The target is D-aminoacyl-tRNA deacylase from Actinomycetes, an enzyme that removes D-amino acids from mischarged tRNAs. The site spans helices and neighbouring loops that present aromatic rings, prolines and some charged side chains.

Target sequence: MRAVVQRVSSASVTVDGTTVGAIDEPGLLVLVGVTHTDTPAEAARLAAKLWGLRILSGEKSCSDIGAPLLVVSQFTLYGDTRKGRRPTWQAAAPGPVAEPLVEAVCAELRGLGAHVETGVFGADMKVGLTNDGPITLVLEI

Starting nanobody (VHH): QVQLQESGGGLVQAGGSLRLSCAASGSIDRIIYMGWYRQAPGKQREFVAISDDGSTRYAGSVKGRFTISRDNAKNTVYLQMNSLEPEDTAVYYCNVQTINRFYWGQGTQVTVSA

Predicted structure:
């Protein structure tokens, strides 16, 4: 399971011009990609990592200050760009496998006490953010 | 927007064969996965078969009896179902996935009588 994590002062997801998820305070935007071998165990480990990750102001975590997370599915995190100019995608899990695992990340975070906002899985999402740092991390679970 | 047209369902006796097809139409980005899922009454939707540009995968319960194939020129996926059993009775759903979107068909009923 992969994540791209950005510290944000704000972030939002729109679908067809309608906001479907947003955070309007300091927090994390999290893009989550799923591979074929992922299980709920990877979702639980990612959620725990995100909750305790000390990249907010003052080296605080979301758990330290109750900061929100906006979690968005991202199939393309498993894109392979090593050969030619057209990426390959075979390492990315198909949507019906990925969707319940992205939902499991959100459920695990909420079970830890997080405020979790989401996009709409498989929709044509526009993601807007202000990266406040900038701080961006790539997580492999 | 992509539209999926499923066909080939129906009633068949045990041991019989059916061929499902699903044609994707509309403004289609590059298709990464085309696949089949099914839902029997009172059960969760389950995986049947999936195809990408280089490989196929099957649920264990259908392996050796079902064959998935693609016609990329027509954006169409097929499911050849042989040696059908009453346990194969379900609504069969086509699924098509691009890099950023995925689509479900409306479903087609397959009924296998003893």
């Amino acid at each position: 399971m992969r994540a791209v994590v950005q510290r944000v002062s704000s972030a939002s997801v729109t679908v067809d011009g309608t906001t479907v998820g947003a955070i309007d305070e300091p927090g994390l935007l999290v893009l989550v990609g799923v591979t074929h071998t992922d299980t709920p165990a990877e979702a639980a480990r990612l959620a725990a990592k995100l909750w305790g990750l000390r990249i907010l102001s003052g080296e605080k975590s979301c758990s330290d200050i109750g900061a929100p997370l906006l979690v968005v599915s991202q199939f393309t995190l498993y894109g392979d760009t090593r050969k030619g100019r057209r990426p390959t995608w075979q390492a990315a899990a198909p949507g019906p496998v990925a969707e319940p695992l992205v939902e499991a990340v959100c459920a695990e975070l909420r079970g830890l006490g997080a405020h979790v906002e989401t996009g709409v899985f498989g929709a044509d999402m526009k993601v807007g953010l202000t990266n406040d740092g900038p701080i961006t991390l790539v997580l492999e679970i | 927007q992509v539209q999926l047209q499923e066909s080939g369902g129906g009633l068949v006796q045990a041991g019989g064969s059916l061929r499902l097809s699903c044609a994707a139409s509309g403004s289609i980005d590059r298709i990464i996965y085309m696949g089949w899922y099914r839902q029997a009454p009172g059960k969760q939707r389950e995986f049947v078969a999936i195809s990408d540009d280089g490989s196929t995968r099957y649920a264990g319960s259908v392996k050796g009896r079902f064959t998935i194939s693609r016609d990329n020129a027509k954006n169409t996926v097929y499911l050849q179902m042989n040696s059908l059993e009453p346990e194969d009775t379900a609504v069969y759903y086509c699924n098509v996935q691009t890099i950023n979107r995925f689509y479900w068909g409306q479903g087609t009923q397959v009924t296998v009588s003893a």

All structures and binding outcomes here are computed predictions, not measurements. Numbering runs sequentially along each chain, not by an antibody scheme. Each variant mutates the incumbent, the best binder so far, and replaces it only if it fares better.

Variant 1 changes arginine 30 to serine, aspartate 52 to asparagine and aspartate 53 to glycine. Arg30, in CDR1, lies against the like-charged target Arg86; in CDR2, Asp52 grazes target Gln90 and Asp53 has no steady partner. The mutations make the predicted interaction weaker. No reliable pose emerges, leaving the cause open.

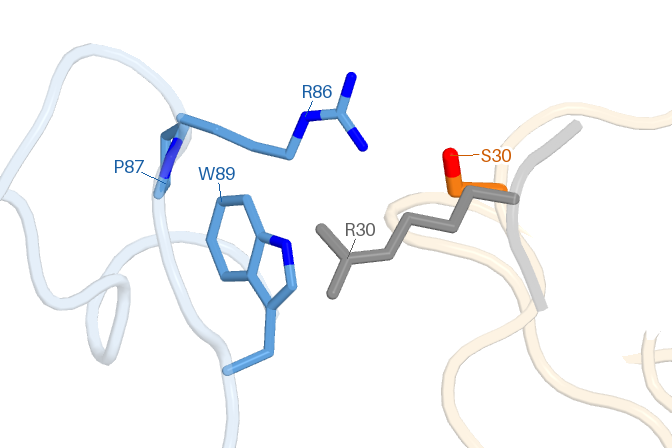
Arginine 30 to serine, with the old side chain gray, the new one orange and target Arg86, Pro87 and Trp89 blue. In every panel, a dashed line is a polar contact in that particular model; only those that persist from model to model count as bonds in the text.

Variant 2 changes aspartate 53 to glycine, arginine 57 to tyrosine and glutamine 97 to glutamate. Arg57, in CDR2, hydrogen-bonds to target His36; Gln97, in CDR3, touches target Phe75 and Pro94 and bonds to the Gly95 backbone. Modelled binding is enhanced, and all three mutations carry forward. Tyr57 keeps the hydrogen bond and adds packing against Pro94, while Glu97 gives up only Phe75. Framework contact with target Pro96 shifts from binder Tyr37 and Trp104 to Phe47. An aromatic ring against proline plausibly helps, but no mutation is isolated.

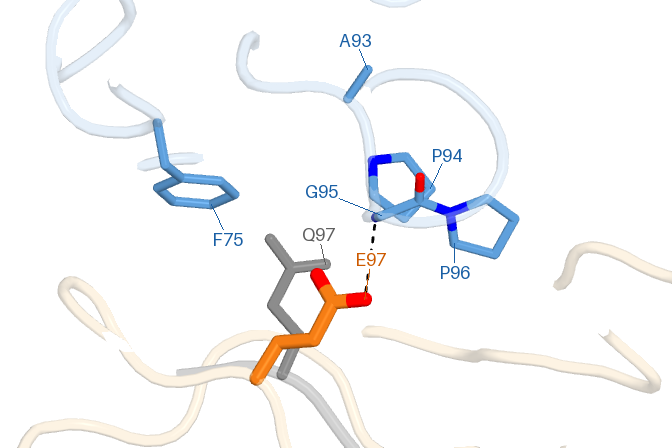
Glutamine 97 to glutamate, near target Phe75, Pro94 and Gly95.

Variant 3 changes tyrosine 33 to valine and tyrosine 57 to histidine. Tyr33, in CDR1, rests on target Phe75, Ala93 and Pro94 and hydrogen-bonds to the Ala92 backbone; Tyr57 meets target His36 and Pro94. The binder shows a large loss in predicted affinity. Its placement becomes uncertain, perhaps because smaller side chains cover Pro94 poorly.

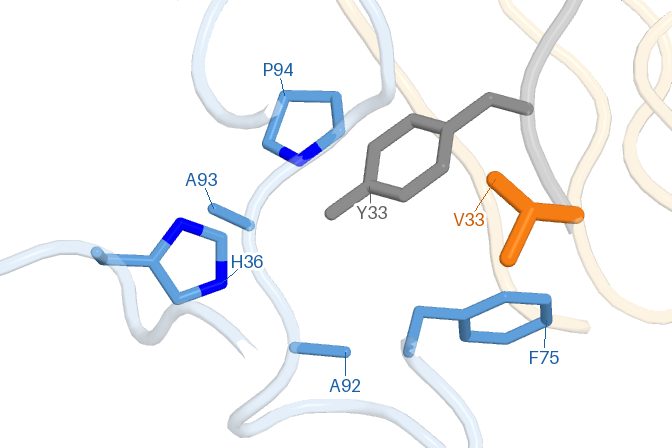
Tyrosine 33 to valine, near target Phe75, Ala92 and Pro94.

Variant 4 changes arginine 30 to aspartate and tyrosine 33 to isoleucine. In the incumbent, Arg30 touches target Trp89 and bonds to the Pro87 backbone, while Tyr33 bonds to target Ala92. The variant is modelled as a severely compromised binder, with no dependable pose. Aspartate could complement target Arg86, but isoleucine offers neither tyrosine's ring nor its hydroxyl.

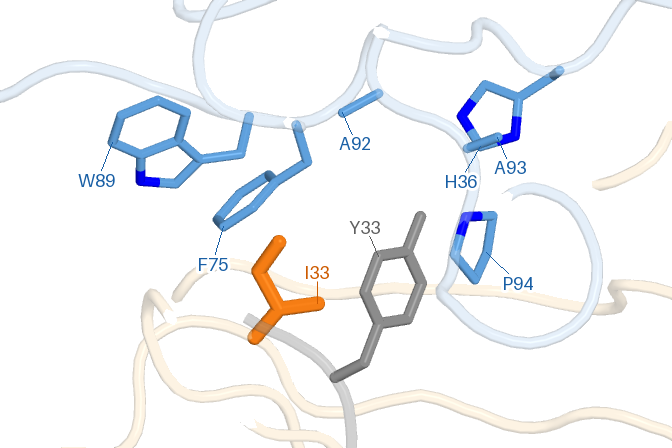
Tyrosine 33 to isoleucine, near target Phe75, Ala92 and Pro94.

Variant 5 changes isoleucine 50 to valine, isoleucine 99 to leucine and phenylalanine 102 to threonine. Ile50, in CDR2, contacts target Pro94 and Pro96. In CDR3, Ile99 meets target Trp89, and Phe102 covers target Gly95, Phe121 and Gly122. Predicted affinity falls sharply. The complex is poorly defined, possibly because several hydrophobic contacts are reshaped at once.

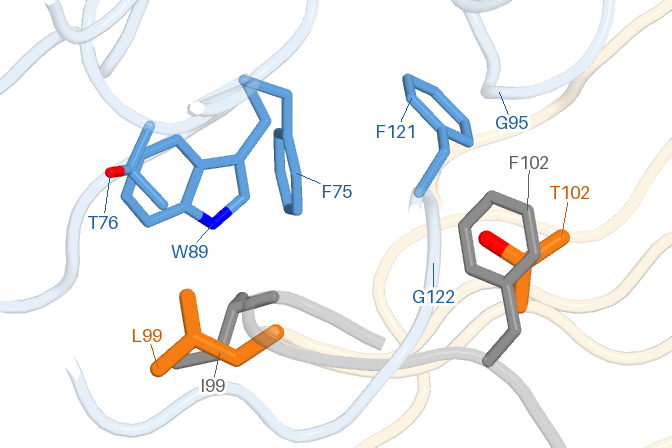
Isoleucine 99 to leucine and phenylalanine 102 to threonine, near target Trp89 and Phe121.

Variant 6 changes isoleucine 32 to tryptophan and arginine 101 to tyrosine. Ile32, in CDR1, sits against target Phe75 and Trp89; Arg101, in CDR3, forms a salt bridge with target Asp124. The prediction: a far worse binder. No pose is trustworthy, but tryptophan may crowd the target's rings, and tyrosine lacks the charge to pair with Asp124.

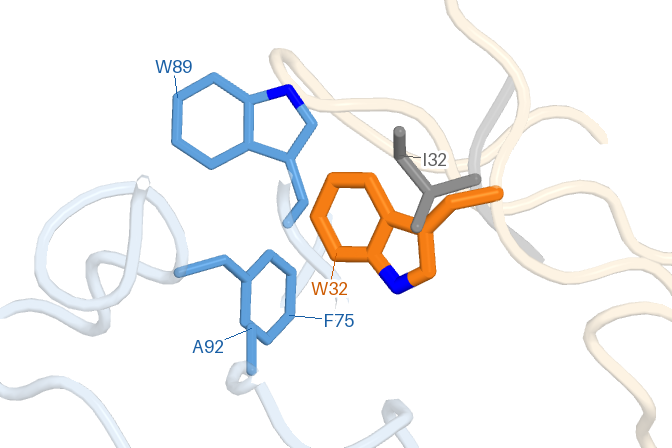
Isoleucine 32 to tryptophan, near target Phe75 and Trp89.

Variant 7 changes arginine 30 to alanine and tyrosine 33 to lysine, replacing partners of target Trp89 and Phe75, respectively. This makes the computed interaction much weaker and leaves the binding mode unresolved. A flexible, charged lysine probably suits the nonpolar patch beneath Tyr33 poorly.

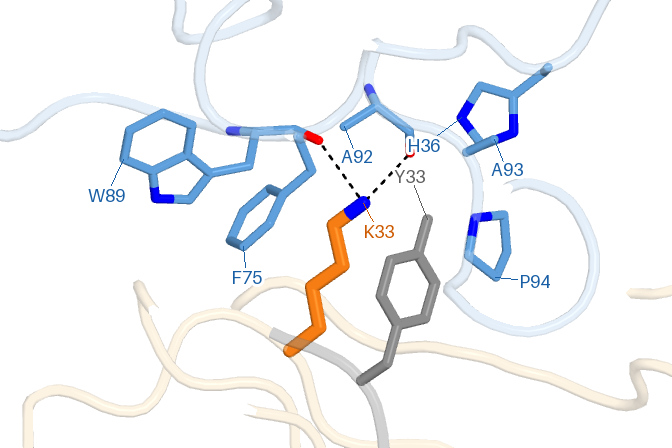
Tyrosine 33 to lysine, near target Phe75, Ala93 and Pro94.

Variant 8 changes arginine 30 to valine, glutamate 97 to tryptophan and arginine 101 to asparagine. The outgoing residues' target partners include Trp89, Gly95 and Asp124, respectively. Severe impairment of binding is predicted. The new contacts cannot be assigned, though tryptophan may be too bulky where glutamate approaches the target backbone.

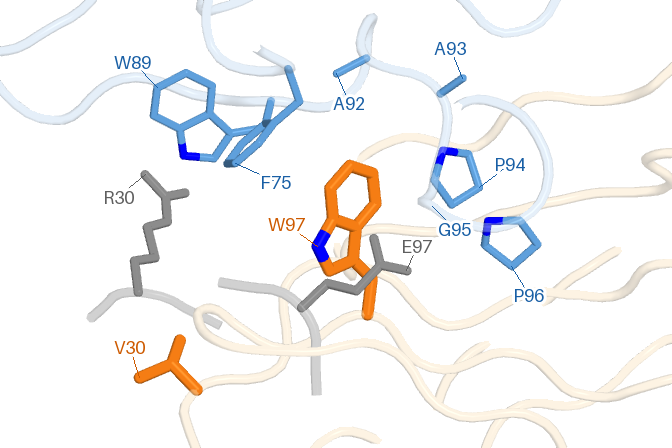
Glutamate 97 to tryptophan and arginine 30 to valine, near target Trp89, Pro94 and Gly95.

Variant 9 changes arginine 30 to tryptophan and isoleucine 99 to serine, both at contacts with target Trp89. The binder shows a loss in expected affinity. Trp30 spreads over target Arg86, Pro87 and Trp89, and Ser99 still reaches Trp89, but binder Ile32 and Tyr33 leave target Phe75. Although binder Phe102 picks up that ring, the exchange appears unfavorable.

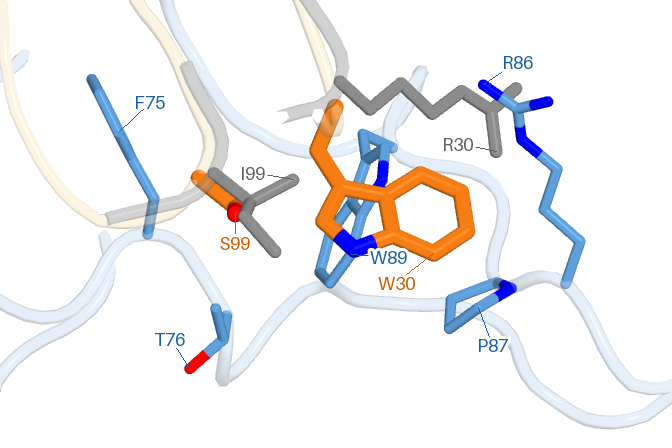
Arginine 30 to tryptophan and isoleucine 99 to serine, near target Phe75, Arg86 and Trp89.

Variant 10 changes tyrosine 33 to aspartate and arginine 101 to phenylalanine. Tyr33 covers target Phe75 and Pro94, and Arg101 pairs with target Asp124. Computationally, it behaves as a heavily compromised binder with no settled pose. Burying a carboxylate against nonpolar groups is a likely cost.

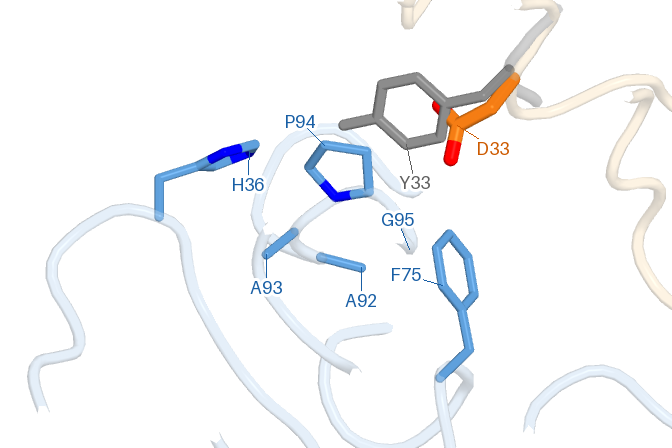
Tyrosine 33 to aspartate, overlaid on the earlier design's pose, near target Phe75 and Pro94.

Variant 11 changes isoleucine 32 to tryptophan and phenylalanine 102 to tyrosine. Ile32 touches target Phe75 and Trp89; Phe102 lies on target Gly95, Phe121 and Gly122. Predicted affinity falls steeply, and no convincing complex forms. Both mutations add bulk where space may be limited.

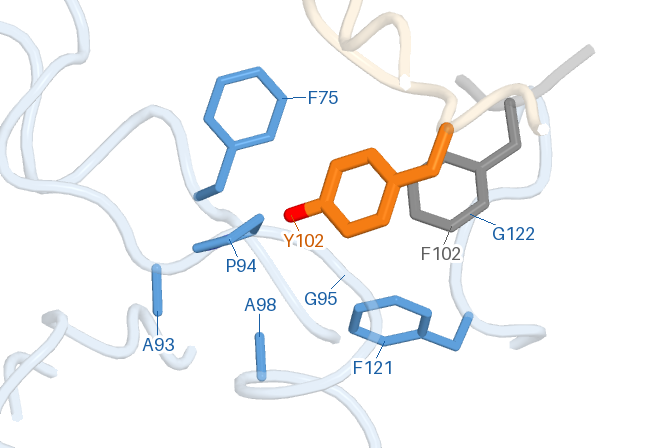
Phenylalanine 102 to tyrosine, near target Gly95, Phe121 and Gly122.

Variant 12 changes isoleucine 99 to alanine and phenylalanine 102 to valine, at contacts with target Trp89 and Phe121, respectively. The computed result: a much worse binder. It cannot be placed reliably; the shorter side chains presumably leave those target rings less covered.

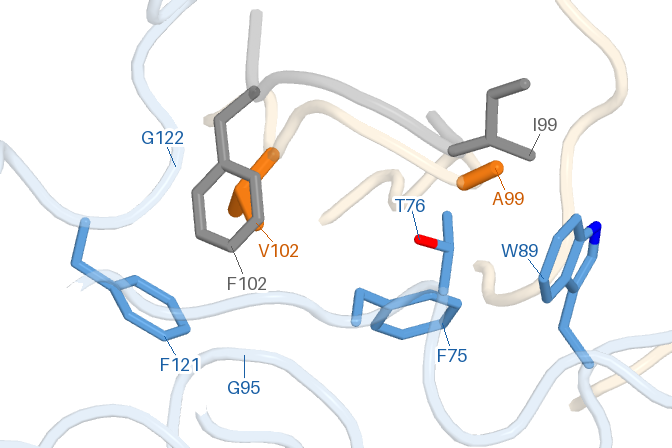
Phenylalanine 102 to valine and isoleucine 99 to alanine, near target Trp89 and Phe121.

Variant 13 changes arginine 30 to tryptophan and phenylalanine 102 to leucine. Besides their packing, Arg30 bonds to target Pro87, and Phe102 shares a backbone hydrogen bond with target Gly122. The modelled interaction becomes far weaker. Trp30 touches only target Trp89, while Leu102 retains Phe121 and Gly122 but misses Gly95. A flat ring may fit against glycine better, although the lost Pro87 bond could also matter.

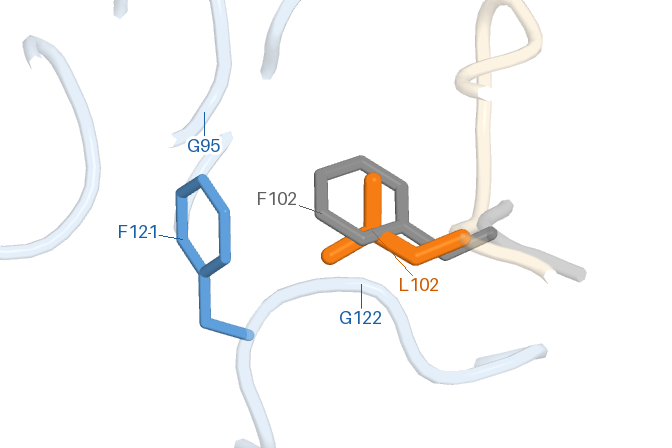
Phenylalanine 102 to leucine, near target Gly95, Phe121 and Gly122.

Variant 14 changes arginine 30 to serine and glycine 54 to glutamate. Arg30 contacts target Pro87 and Trp89 close to Arg86; Gly54, in CDR2, has no regular partner. Predicted binding is enhanced, making this the incumbent. Neither new residue holds a steady contact, and binder Arg101 loses its salt bridge, so new contacts do not explain the gain. Relief of repulsion from Arg86 may contribute. Since Ser30 and Gly53 both appear in improved designs, variant 1's loss may stem from Asn52, though the backgrounds differ.

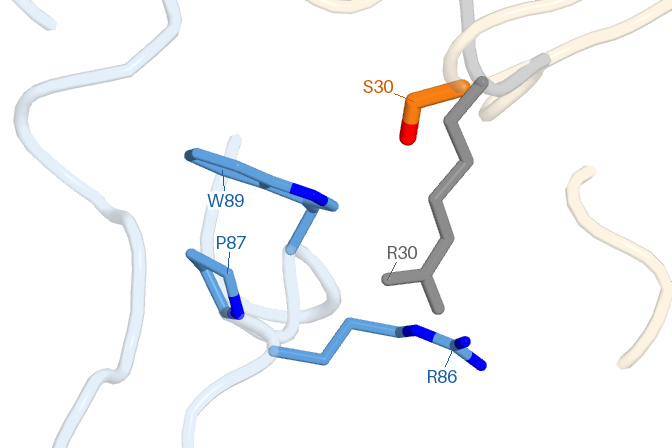
Arginine 30 to serine, near target Arg86, Pro87 and Trp89.

Variant 15 changes isoleucine 32 to valine and serine 55 to isoleucine. Ile32 meets target Phe75 and Trp89; Ser55, in CDR2, makes no lasting contact. The binder gains predicted affinity, and both mutations are kept. Val32 still touches both rings, and Ile55 reaches target His36. That added packing is a plausible cause, though it cannot be separated from the smaller side chain at 32.

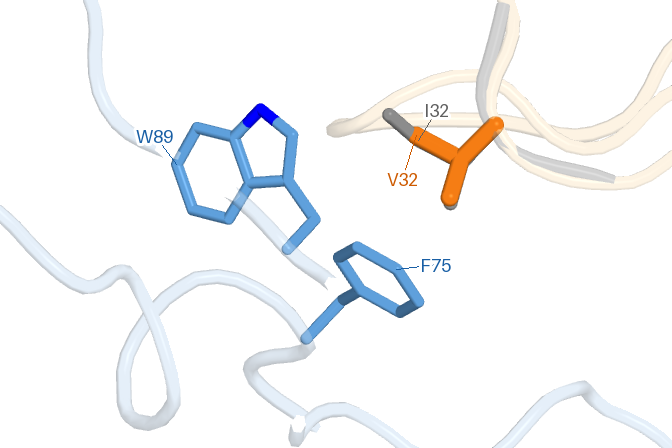
Isoleucine 32 to valine, near target Phe75 and Trp89.

Variant 16 changes glutamate 97 to threonine and phenylalanine 102 to threonine, both at contacts with target Gly95. It is predicted to behave as a badly compromised binder. Thr97 merely brushes target Phe75, and Thr102 retains only target Gly122. Losing these positions' contacts with Pro94, Gly95 and Phe121 probably outweighs the return of binder Arg101's salt bridge.

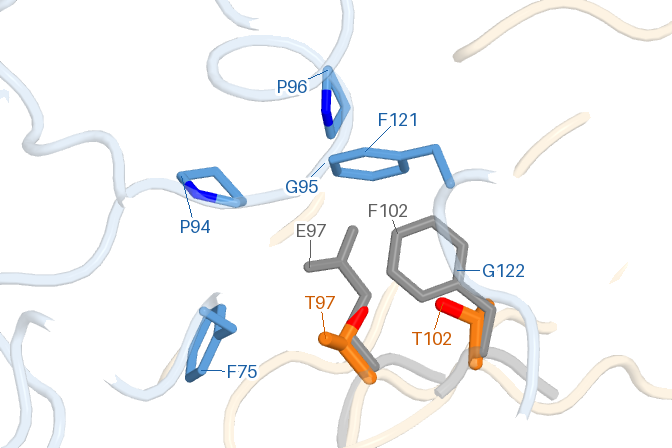
Phenylalanine 102 to threonine and glutamate 97 to threonine, near target Pro94, Gly95 and Phe121.

The best design is variant 15, predicted to bind far better than the start through a confidently modelled interface. Its accumulated mutations give Ser30, Val32, Gly53, Glu54, Ile55, Tyr57 and Glu97.

Final sequence: QVQLQESGGGLVQAGGSLRLSCAASGSIDSIVYMGWYRQAPGKQREFVAISDGEITYYAGSVKGRFTISRDNAKNTVYLQMNSLEPEDTAVYYCNVETINRFYWGQGTQVTVSA

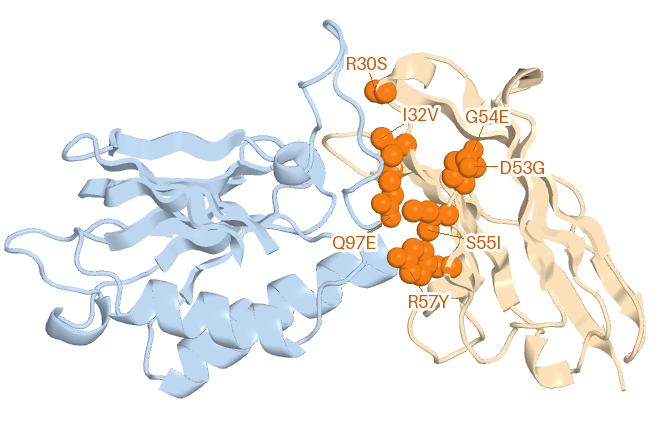
The final complex, with the target pale blue, the binder pale orange and side chains that differ from the start as orange spheres.

The predictions favor a binder that surrounds target Pro94 and Pro96 with aromatic and aliphatic side chains: Tyr33, Phe47, Ile50 and Tyr57. Hydrogen bonds run from binder Tyr33 and Glu97 to the target backbone and from Tyr57 to target His36, which Ile55 also covers. Branched hydrophobic residues suit target Trp89, with valine or isoleucine at binder position 32 and isoleucine at 99. Phenylalanine at 102 spans target Gly95, Phe121 and Gly122. A small, neutral residue is acceptable at 30, and the salt bridge to target Asp124 appears dispensable, although every variant replacing binder Arg101 fares much worse.

The predictions disfavor replacing binder Tyr33 or Phe102, even conservatively, shrinking Ile99, or placing tryptophan at 30, 32 or 97. Because every variant combines mutations, these single-position preferences remain inferences.